Substitutions in a minibinder against an actinomycete protein

The target is a mycothiol-dependent maleylpyruvate isomerase metal-binding domain-containing protein from Actinomycetes, or possibly one domain of it.

Target sequence: MPRATDALDAAFPAAALIALDLIRRPEVAERWSTPSALPHLSVGALACHLGRQAVRAAEGLAVPADGPARQPGDQPAPPPVELPVLASADEHYHRAAWVTAGPPAGPSEDDPDEADAARGPADLQARTARATQTVRELLTQGARDVVPIPWQGWALRRGDFLLTRQLEVVVHCDDLAVSVGVPTPTFPEEVFGPVRDLLVRLAEHRHGQSAVIGALTRSERGRDISAF

Starting minibinder: MKKKYLMTISKPNGKLSKELKIMIAYYSQYYGFTYNPKTNEIEVSSEEDFKLFKRAKYKPKDIEEYLAEIYWFFDLIAYEFGADLTFEEQ

Backbone model:
Amino acid sequence: MPRATDALDAAFPAAALIALDLIRRPEVAERWSTPSALPHLSVGALACHLGRQAVRAAEGLAVPADGPARQPGDQPAPPPVELPVLASADEHYHRAAWVTAGPPAGPSEDDPDEADAARGPADLQARTARATQTVRELLTQGARDVVPIPWQGWALRRGDFLLTRQLEVVVHCDDLAVSVGVPTPTFPEEVFGPVRDLLVRLAEHRHGQSAVIGALTRSERGRDISAF
Amino acid sequence: MKKKYLMTISKPNGKLSKELKIMIAYYSQYYGFTYNPKTNEIEVSSEEDFKLFKRAKYKPKDIEEYLAEIYWFFDLIAYEFGADLTFEEQ
Repeated sequence: MPRATDALDAAFPAAALIALDLIRRPEVAERWSTPSALPHLSVGALACHLGRQAVRAAEGLAVPADGPARQPGDQPAPPPVELPVLASADEHYHRAAWVTAGPPAGPSEDDPDEADAARGPADLQARTARATQTVRELLTQGARDVVPIPWQGWALRRGDFLLTRQLEVVVHCDDLAVSVGVPTPTFPEEVFGPVRDLLVRLAEHRHGQSAVIGALTRSERGRDISAF
Repeated sequence: MKKKYLMTISKPNGKLSKELKIMIAYYSQYYGFTYNPKTNEIEVSSEEDFKLFKRAKYKPKDIEEYLAEIYWFFDLIAYEFGADLTFEEQ
């Protein structure tokens, strides 16, 4: 049987290509400067946020697997900072500052999506396409097994890393499609299934089993089960 | 005959974020490049580093491809945080 990591090596690039097709729709460029379905984001900023998931995947996978033996000259370089490897994609989300702190009060001046939107839709399309192709090439060549996320202070196994990026792609494809009035893409089960399962586990962690059971089975008990 | 290159990361309208500086420092150390956090300059040594890099699973075909991949990788990082990258031979 293929391992879960192997399945996500195929599923994530498929998800990224679907996102790229959505980003390329003329409705996205036409509404670029208008408000999106998300508070405080233009359509352009939201599209850039979606494309960034492919860019982050390429970035994380691109580092070669070789360790400290890559030192130049006669002197050994200091070893890289050892980052703890989390047990799951679930742990990544449980520890993420934006999830634990709640939604931000407003836009941050350091928000790269706002800066990227100013570069326009053609720039986003090109960078997303390049990043997606890079991810496909790296995974075909055998990408690293553990992906560092230095700015957060931990690492993820490749399968867990790809699952986090896949979740962001699926969710933000829906956000973008709603924002511009087009149908949300239908994702194949190999893409959507793992995301669905992770979202449900995150909802259970946040709200408890009873809230999830009730929201999914009893319309008269309309409860908030948002995973974030 | 070792050539050196300088990568400079900058933002027109502000300072680099702490997160970006952490990424630059981490990956500069990983590749064995010298990072100056006051100037946000990375000194890249091409020919000796290329010989070491050739042993990796993902390997460029020649020195020009190696330099292009280094530029691309650090440009990708800079782009993620709204910053610009320049790359110059010393």

All structures and outcomes here are computed rather than measured, so real binding may differ.

What happens when the binder takes Glu48Phe in helix 2 and Asp75Ser in helix 3?

Prediction: The variant is less likely to bind, by the model, than the starting design, which remains the template for further steps. Glu48 only grazes target Gly73, and Asp75 has no stable partner. The variant cannot be placed reliably on the target, which such sparse contacts do not explain.

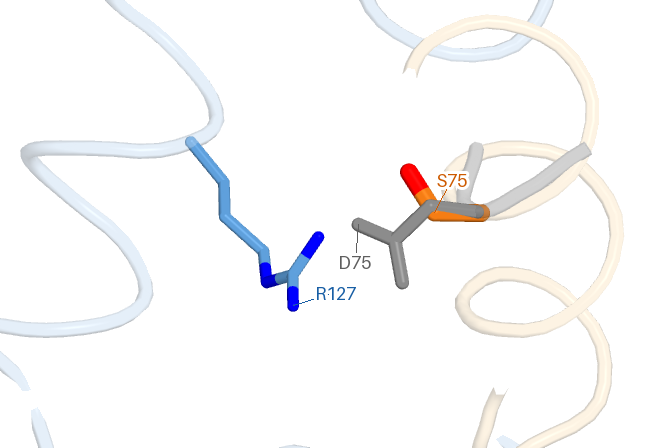
Asp75Ser overlaid on the template's pose near target Arg127, with the old side chain gray, the new one orange and target residues blue. Here and below, any dashes link polar atoms that lie close in one sampled model; some don't hold up in repeat predictions, and the text doesn't count them.

How does the binder respond to Lys11Tyr in a loop and Tyr27Val in helix 1?

Prediction: It underperforms in silico. Lys11 hardly reaches target Asp110, whereas Tyr27 rests against target Val63 and Pro150. No clear binding mode emerges, perhaps because valine is too short to span these nonpolar residues.

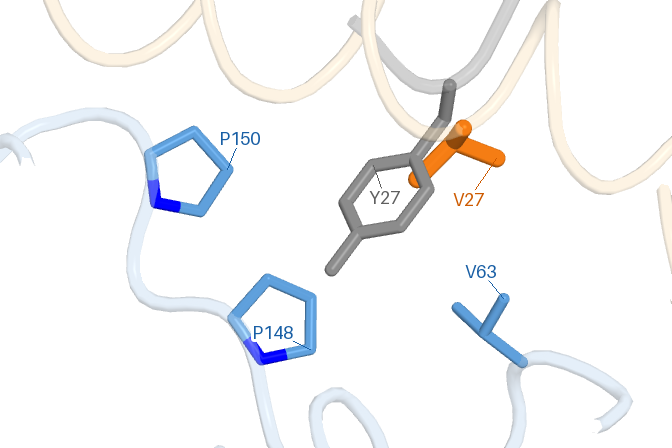
Tyr27Val overlaid on the template's pose, with target Val63, Pro148 and Pro150.

What about Phe53Tyr in a loop with Ile77Asn in helix 3?

Prediction: The pair is predicted to be deleterious. Phe53 lies against target Pro64 and Ile77 brushes target Glu59, while their replacements have no dependable placement. Both substitutions add polarity, and asparagine may also weaken the helix.

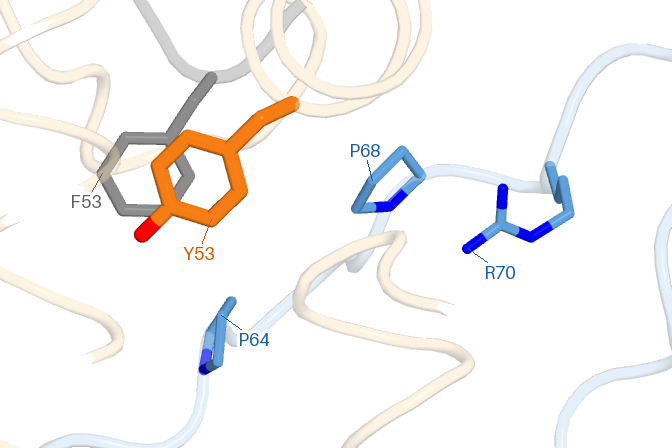
Phe53Tyr with target Pro64, Pro68 and Arg70.

What follows from Tyr26Met and Tyr30Lys, both in helix 1?

Prediction: Computed affinity is lower. Tyr26 covers target Pro148 and Pro150. Tyr30 sits on target Val63 and Pro64 and hydrogen-bonds to the backbone of Pro64 and Asp66. The new complex is uncertain, but flexible chains probably match proline rings less well than flat aromatic faces do.

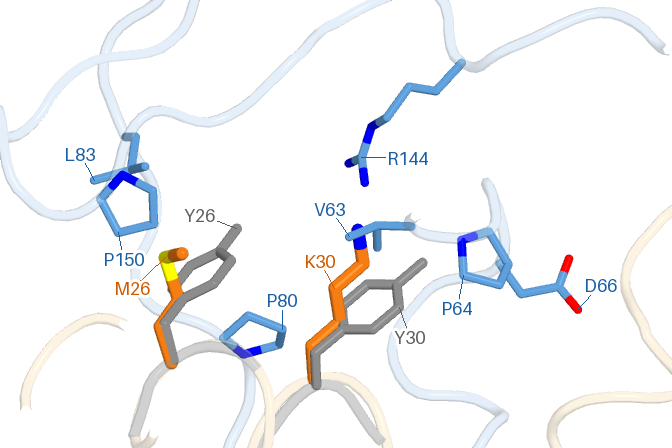
Tyr30Lys and Tyr26Met overlaid on the template's pose, with target Val63, Pro64, Asp66 and Pro150.

How do Met23Pro in helix 1 and Lys57Ser in a loop fare?

Prediction: By the model, binding becomes less likely. Met23 leans on target Trp151, and Lys57 has no lasting contact. The variant finds no definite position, plausibly because proline, lacking a backbone amide hydrogen, distorts the helix.

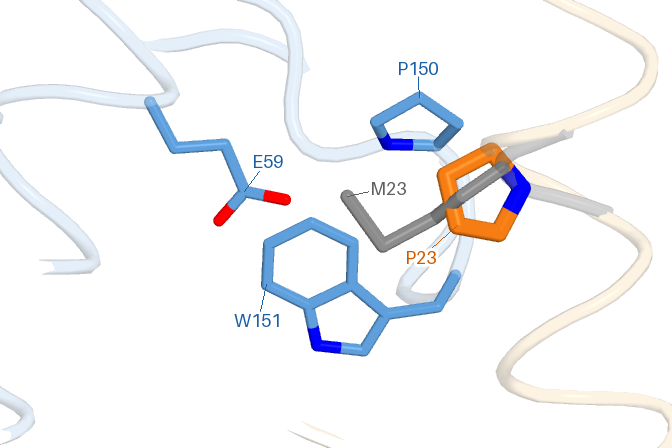
Met23Pro overlaid on the template's pose, with target Glu59, Pro150 and Trp151.

What is the effect of Glu19Lys in helix 1 and Phe73His in helix 3?

Prediction: Modelled affinity is far higher, and this variant becomes the template. Lys19 lies against target Trp151 just as glutamate does. Phe73 touches target Glu59, Ala62 and Val63; His73 keeps the first two and adds a hydrogen bond to Glu59, which a phenyl ring cannot offer. The binder also shifts, bringing its Ile22 onto target Trp151, its Met23 onto target Pro150, and its Tyr27 into a hydrogen bond with target Arg144. Giving the acid a polar partner is an attractive explanation, but neither substitution is tested alone.

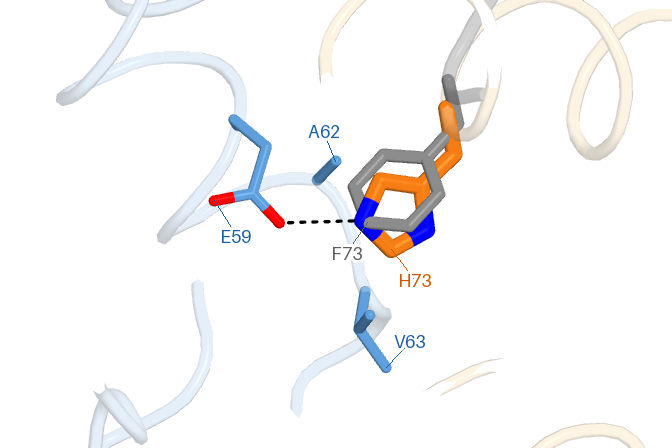
Phe73His with target Glu59, Ala62 and Val63.

What do Tyr79Arg and Phe81Val do in helix 3?

Prediction: They are predicted to be strongly deleterious. Tyr79 rests on target Val55 and Arg127, and Phe81 on target Trp151. The variant has no convincing fit. Arginine may be repelled by target Arg127, and valine offers the tryptophan much less surface.

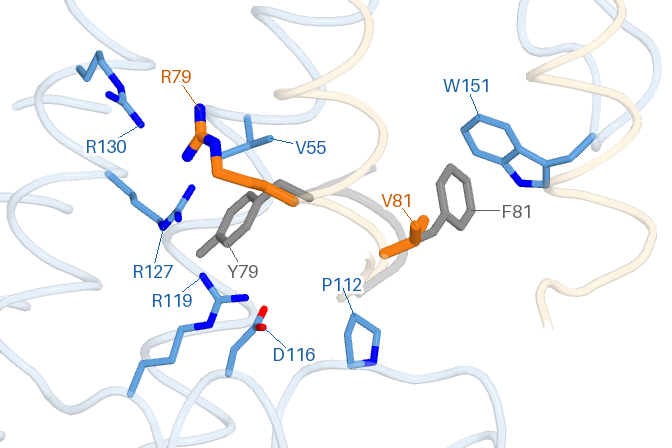
Tyr79Arg and Phe81Val overlaid on the template's pose, with target Val55, Arg127 and Trp151.

What if Leu52Phe in helix 2 accompanies Phe81Glu in helix 3?

Prediction: This step underperforms badly in silico. Leu52 only skims target Ala69 and Asp74, while Phe52 settles against target Arg70, Gln71 and Pro72. Glu81, however, gives up target Trp151 and scarcely reaches target Arg52. Helix 1 also loses contacts with target Pro80, Arg144 and Pro150. The added packing apparently cannot offset these losses.

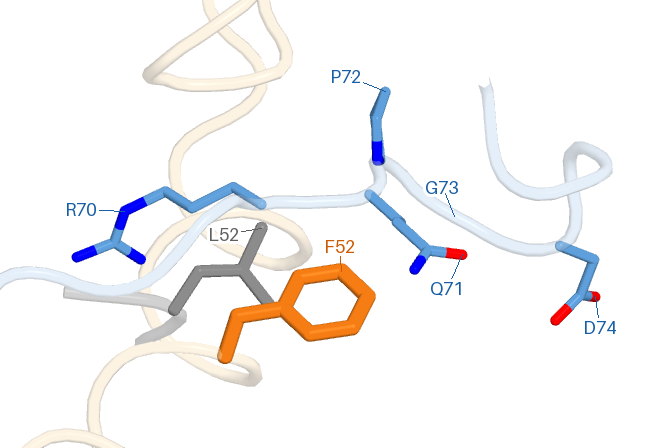
Leu52Phe with target Arg70, Gln71 and Pro72.

How does helix 1 take Ile22Leu and Tyr27His?

Prediction: The design is much less likely to bind, by the model. Ile22 fits against target Pro150 and Trp151, and Tyr27 hydrogen-bonds to target Arg144. The new contacts cannot be assigned, but altered branching or a shorter ring could spoil the fit.

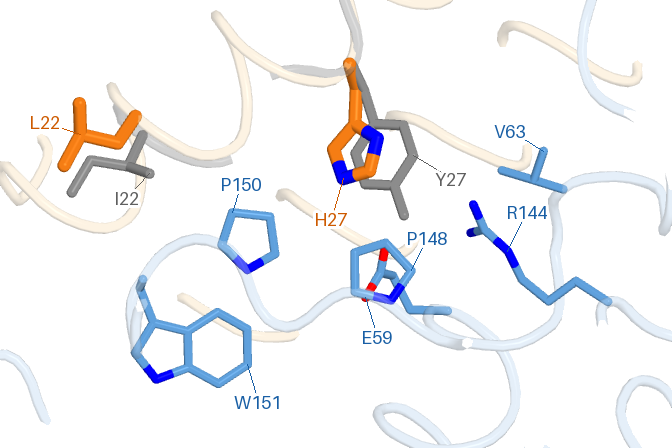
Tyr27His and Ile22Leu overlaid on the template's pose, with target Arg144, Pro150 and Trp151.

What comes of Tyr30Arg in helix 1 with Arg55Ile in a loop?

Prediction: Expected affinity is far lower. Tyr30 contacts target Val63 and Pro68, and Arg55 lies along target Gln71. The variant's position is unresolved. As with lysine earlier, a positive charge at binder position 30 may suit this nonpolar patch poorly.

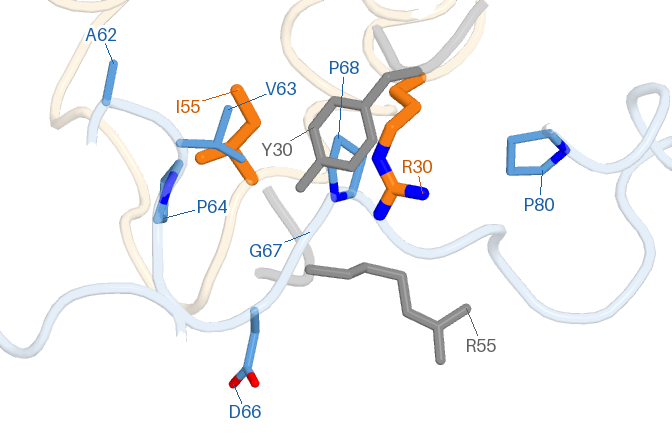
Tyr30Arg and Arg55Ile overlaid on the template's pose, with target Val63, Pro64 and Pro68.

What changes with Ala56Leu in a loop and Tyr79Trp in helix 3?

Prediction: The step is predicted to be neutral, so the template stays. Ala56 grazes target Gly67, whereas Leu56 reaches target Pro68. Trp79 keeps tyrosine's contacts with target Val55 and Arg127, and its backbone hydrogen-bonds to target Arg52. Other contacts come and go, and either aromatic ring seems acceptable here.

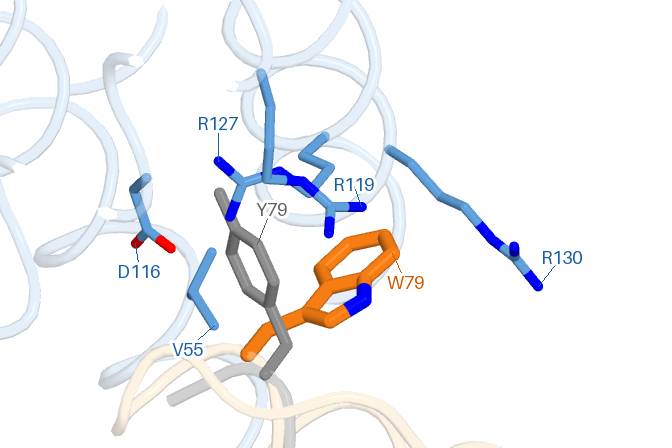
Tyr79Trp with target Val55, Arg119 and Arg127.

And if Tyr79Arg is paired with Phe81Met?

Prediction: In silico, the variant underperforms by a wide margin. The rings that meet target Val55, Arg127 and Trp151 are gone, and no trustworthy arrangement results. Both variants carrying Arg79 fare poorly, but all those lacking Phe81 do too, so the blame cannot be divided.

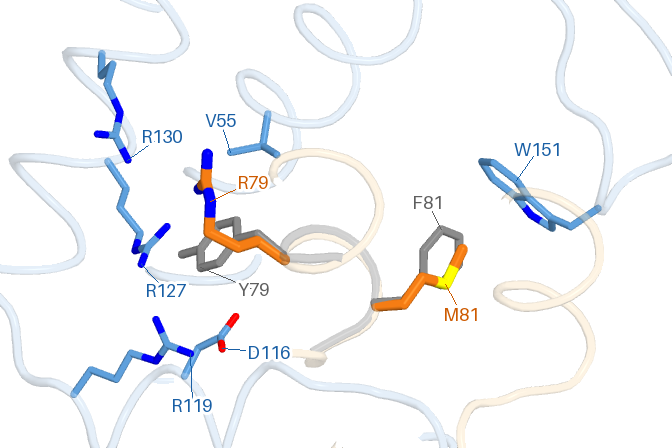
Tyr79Arg and Phe81Met overlaid on the template's pose, with target Val55, Arg127 and Trp151.

Where do the loop substitutions Phe53Tyr and Tyr58Met lead?

Prediction: Computed affinity is about the same, and neither is kept. Phe53 touches target Pro68, while Tyr53 has no steady partner. Binder position 58 moves from target Pro64 to Pro68, perhaps compensating. This tolerance hints that Ile77Asn is the costlier half of the earlier Phe53Tyr step, although the templates differ.

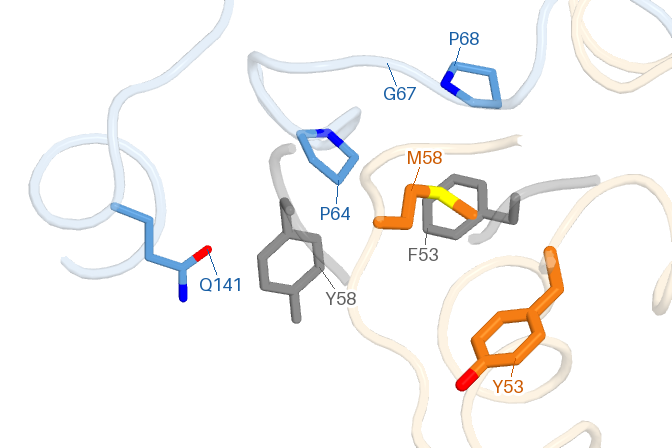
Tyr58Met and Phe53Tyr with target Pro64 and Pro68.

What results from Ile22Val and Gln29Asn in helix 1?

Prediction: The model makes binding far less likely. Ile22 meets target Pro150 and Trp151, while Gln29 touches target Pro80 and hydrogen-bonds to the backbone of target Pro79. The variant is not placed with any certainty. Each replacement is one carbon smaller, suggesting that reach matters for at least one.

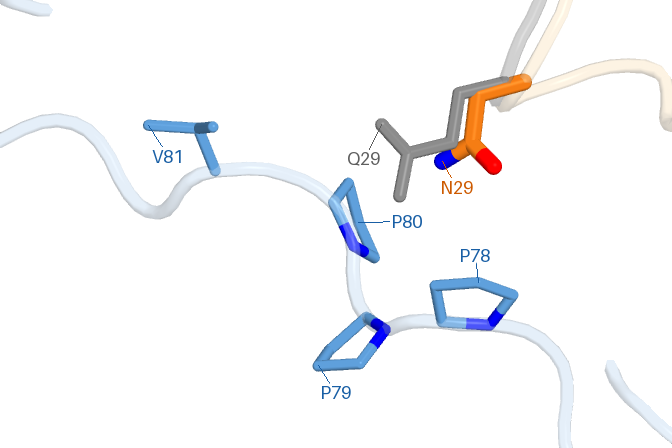
Gln29Asn overlaid on the template's pose, with target Pro79 and Pro80.

How about Leu52Ile in helix 2 and Leu76Lys in helix 3?

Prediction: A strongly deleterious effect is predicted. Leu52 is peripheral, but Leu76 nestles against target Ala58 and Glu59. Although lysine could in principle pair with that glutamate, no settled complex appears, possibly because burying its charge costs too much.

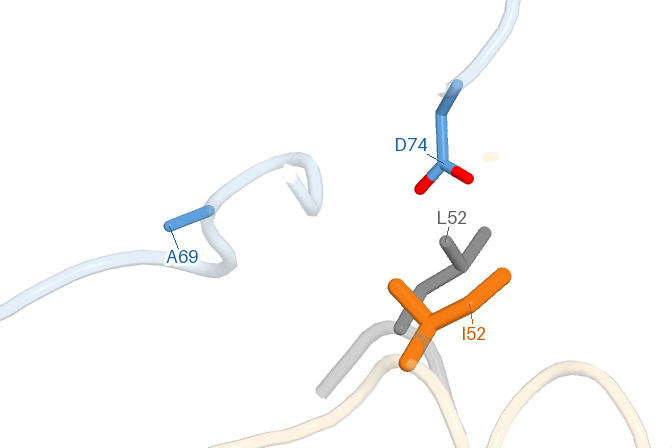
Leu52Ile overlaid on the template's pose, with target Ala69 and Asp74.

What happens with Arg55Met in a loop and Asp84Gln in a strand?

Prediction: Modelled affinity is much lower. Arg55 contacts target Gln71, and Asp84 just reaches target Arg119; neither replacement holds a partner. Losing the attraction between aspartate and arginine may contribute, but these modest contacts do not explain so large a drop.

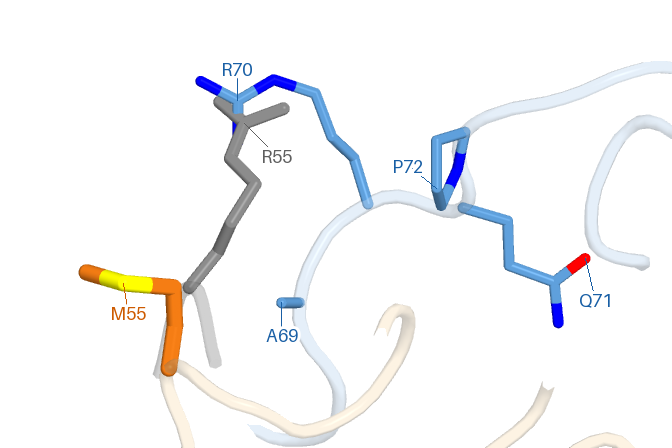
Arg55Met with target Arg70, Gln71 and Pro72.

What do Trp72Lys and Ile77Val bring to helix 3?

Prediction: The variant outperforms the template in silico and replaces it. Trp72 covers target Ala62, Thr134 and Leu138, whereas Lys72 only brushes Thr134. Val77 keeps isoleucine's contact with target Glu59. Meanwhile, binder Tyr27 switches its hydrogen bond from target Arg144 to Glu59 and gains packing against target Pro148 and Pro150. Less bulk on helix 3 may let helix 1 seat better, though the two substitutions cannot be separated.

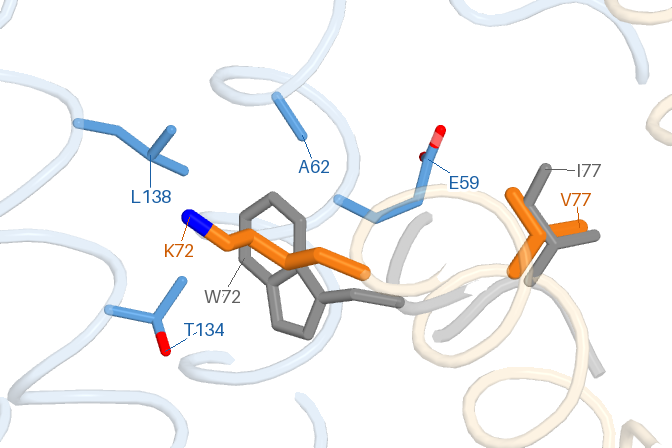
Trp72Lys and Ile77Val with target Glu59, Ala62, Thr134 and Leu138.

The best design overall carries Glu19Lys, Trp72Lys, Phe73His and Ile77Val. Its interface is confidently modelled, and its predicted affinity is far higher than the starting design's.

Final sequence: MKKKYLMTISKPNGKLSKKLKIMIAYYSQYYGFTYNPKTNEIEVSSEEDFKLFKRAKYKPKDIEEYLAEIYKHFDLVAYEFGADLTFEEQ

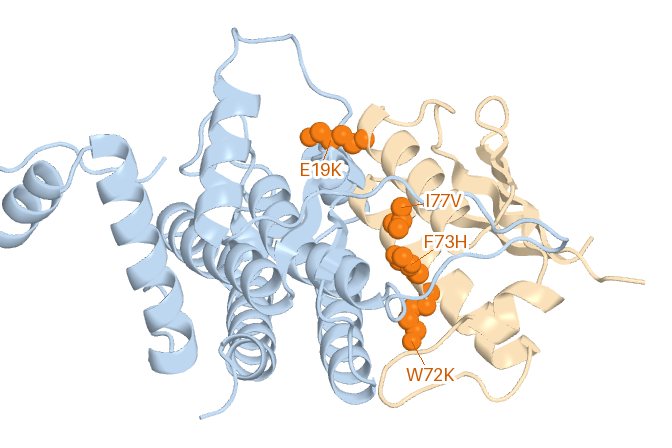
The final complex, with the target pale blue, the binder pale orange and the substituted side chains as orange spheres.

What does this target want from a binder?

The predictions favor a nonpolar, aromatic face on helix 1: Ile22 and Met23 against target Pro150 and Trp151, and tyrosines at 26, 27 and 30 across target Val63 and the nearby prolines. Binder Gln29 supplies a hydrogen bond to the target backbone. Around target Glu59, the favored arrangement combines hydrogen bonds from binder His73 and Tyr27 with aliphatic packing from Leu76 and Val77. The predictions also favor keeping an aromatic ring at binder position 79 and Phe81 against target Trp151. Binder Arg55 and Asp84 look worth retaining, since they end up bonding to target Gln141 and Arg119 respectively, while position 72 needs no large ring.

The changes to avoid, by the model, are proline within helix 1, smaller side chains at 22, 27 or 29, and charges at 30, 76, 79 or 81. Because every step pairs two substitutions, each of these preferences remains an inference.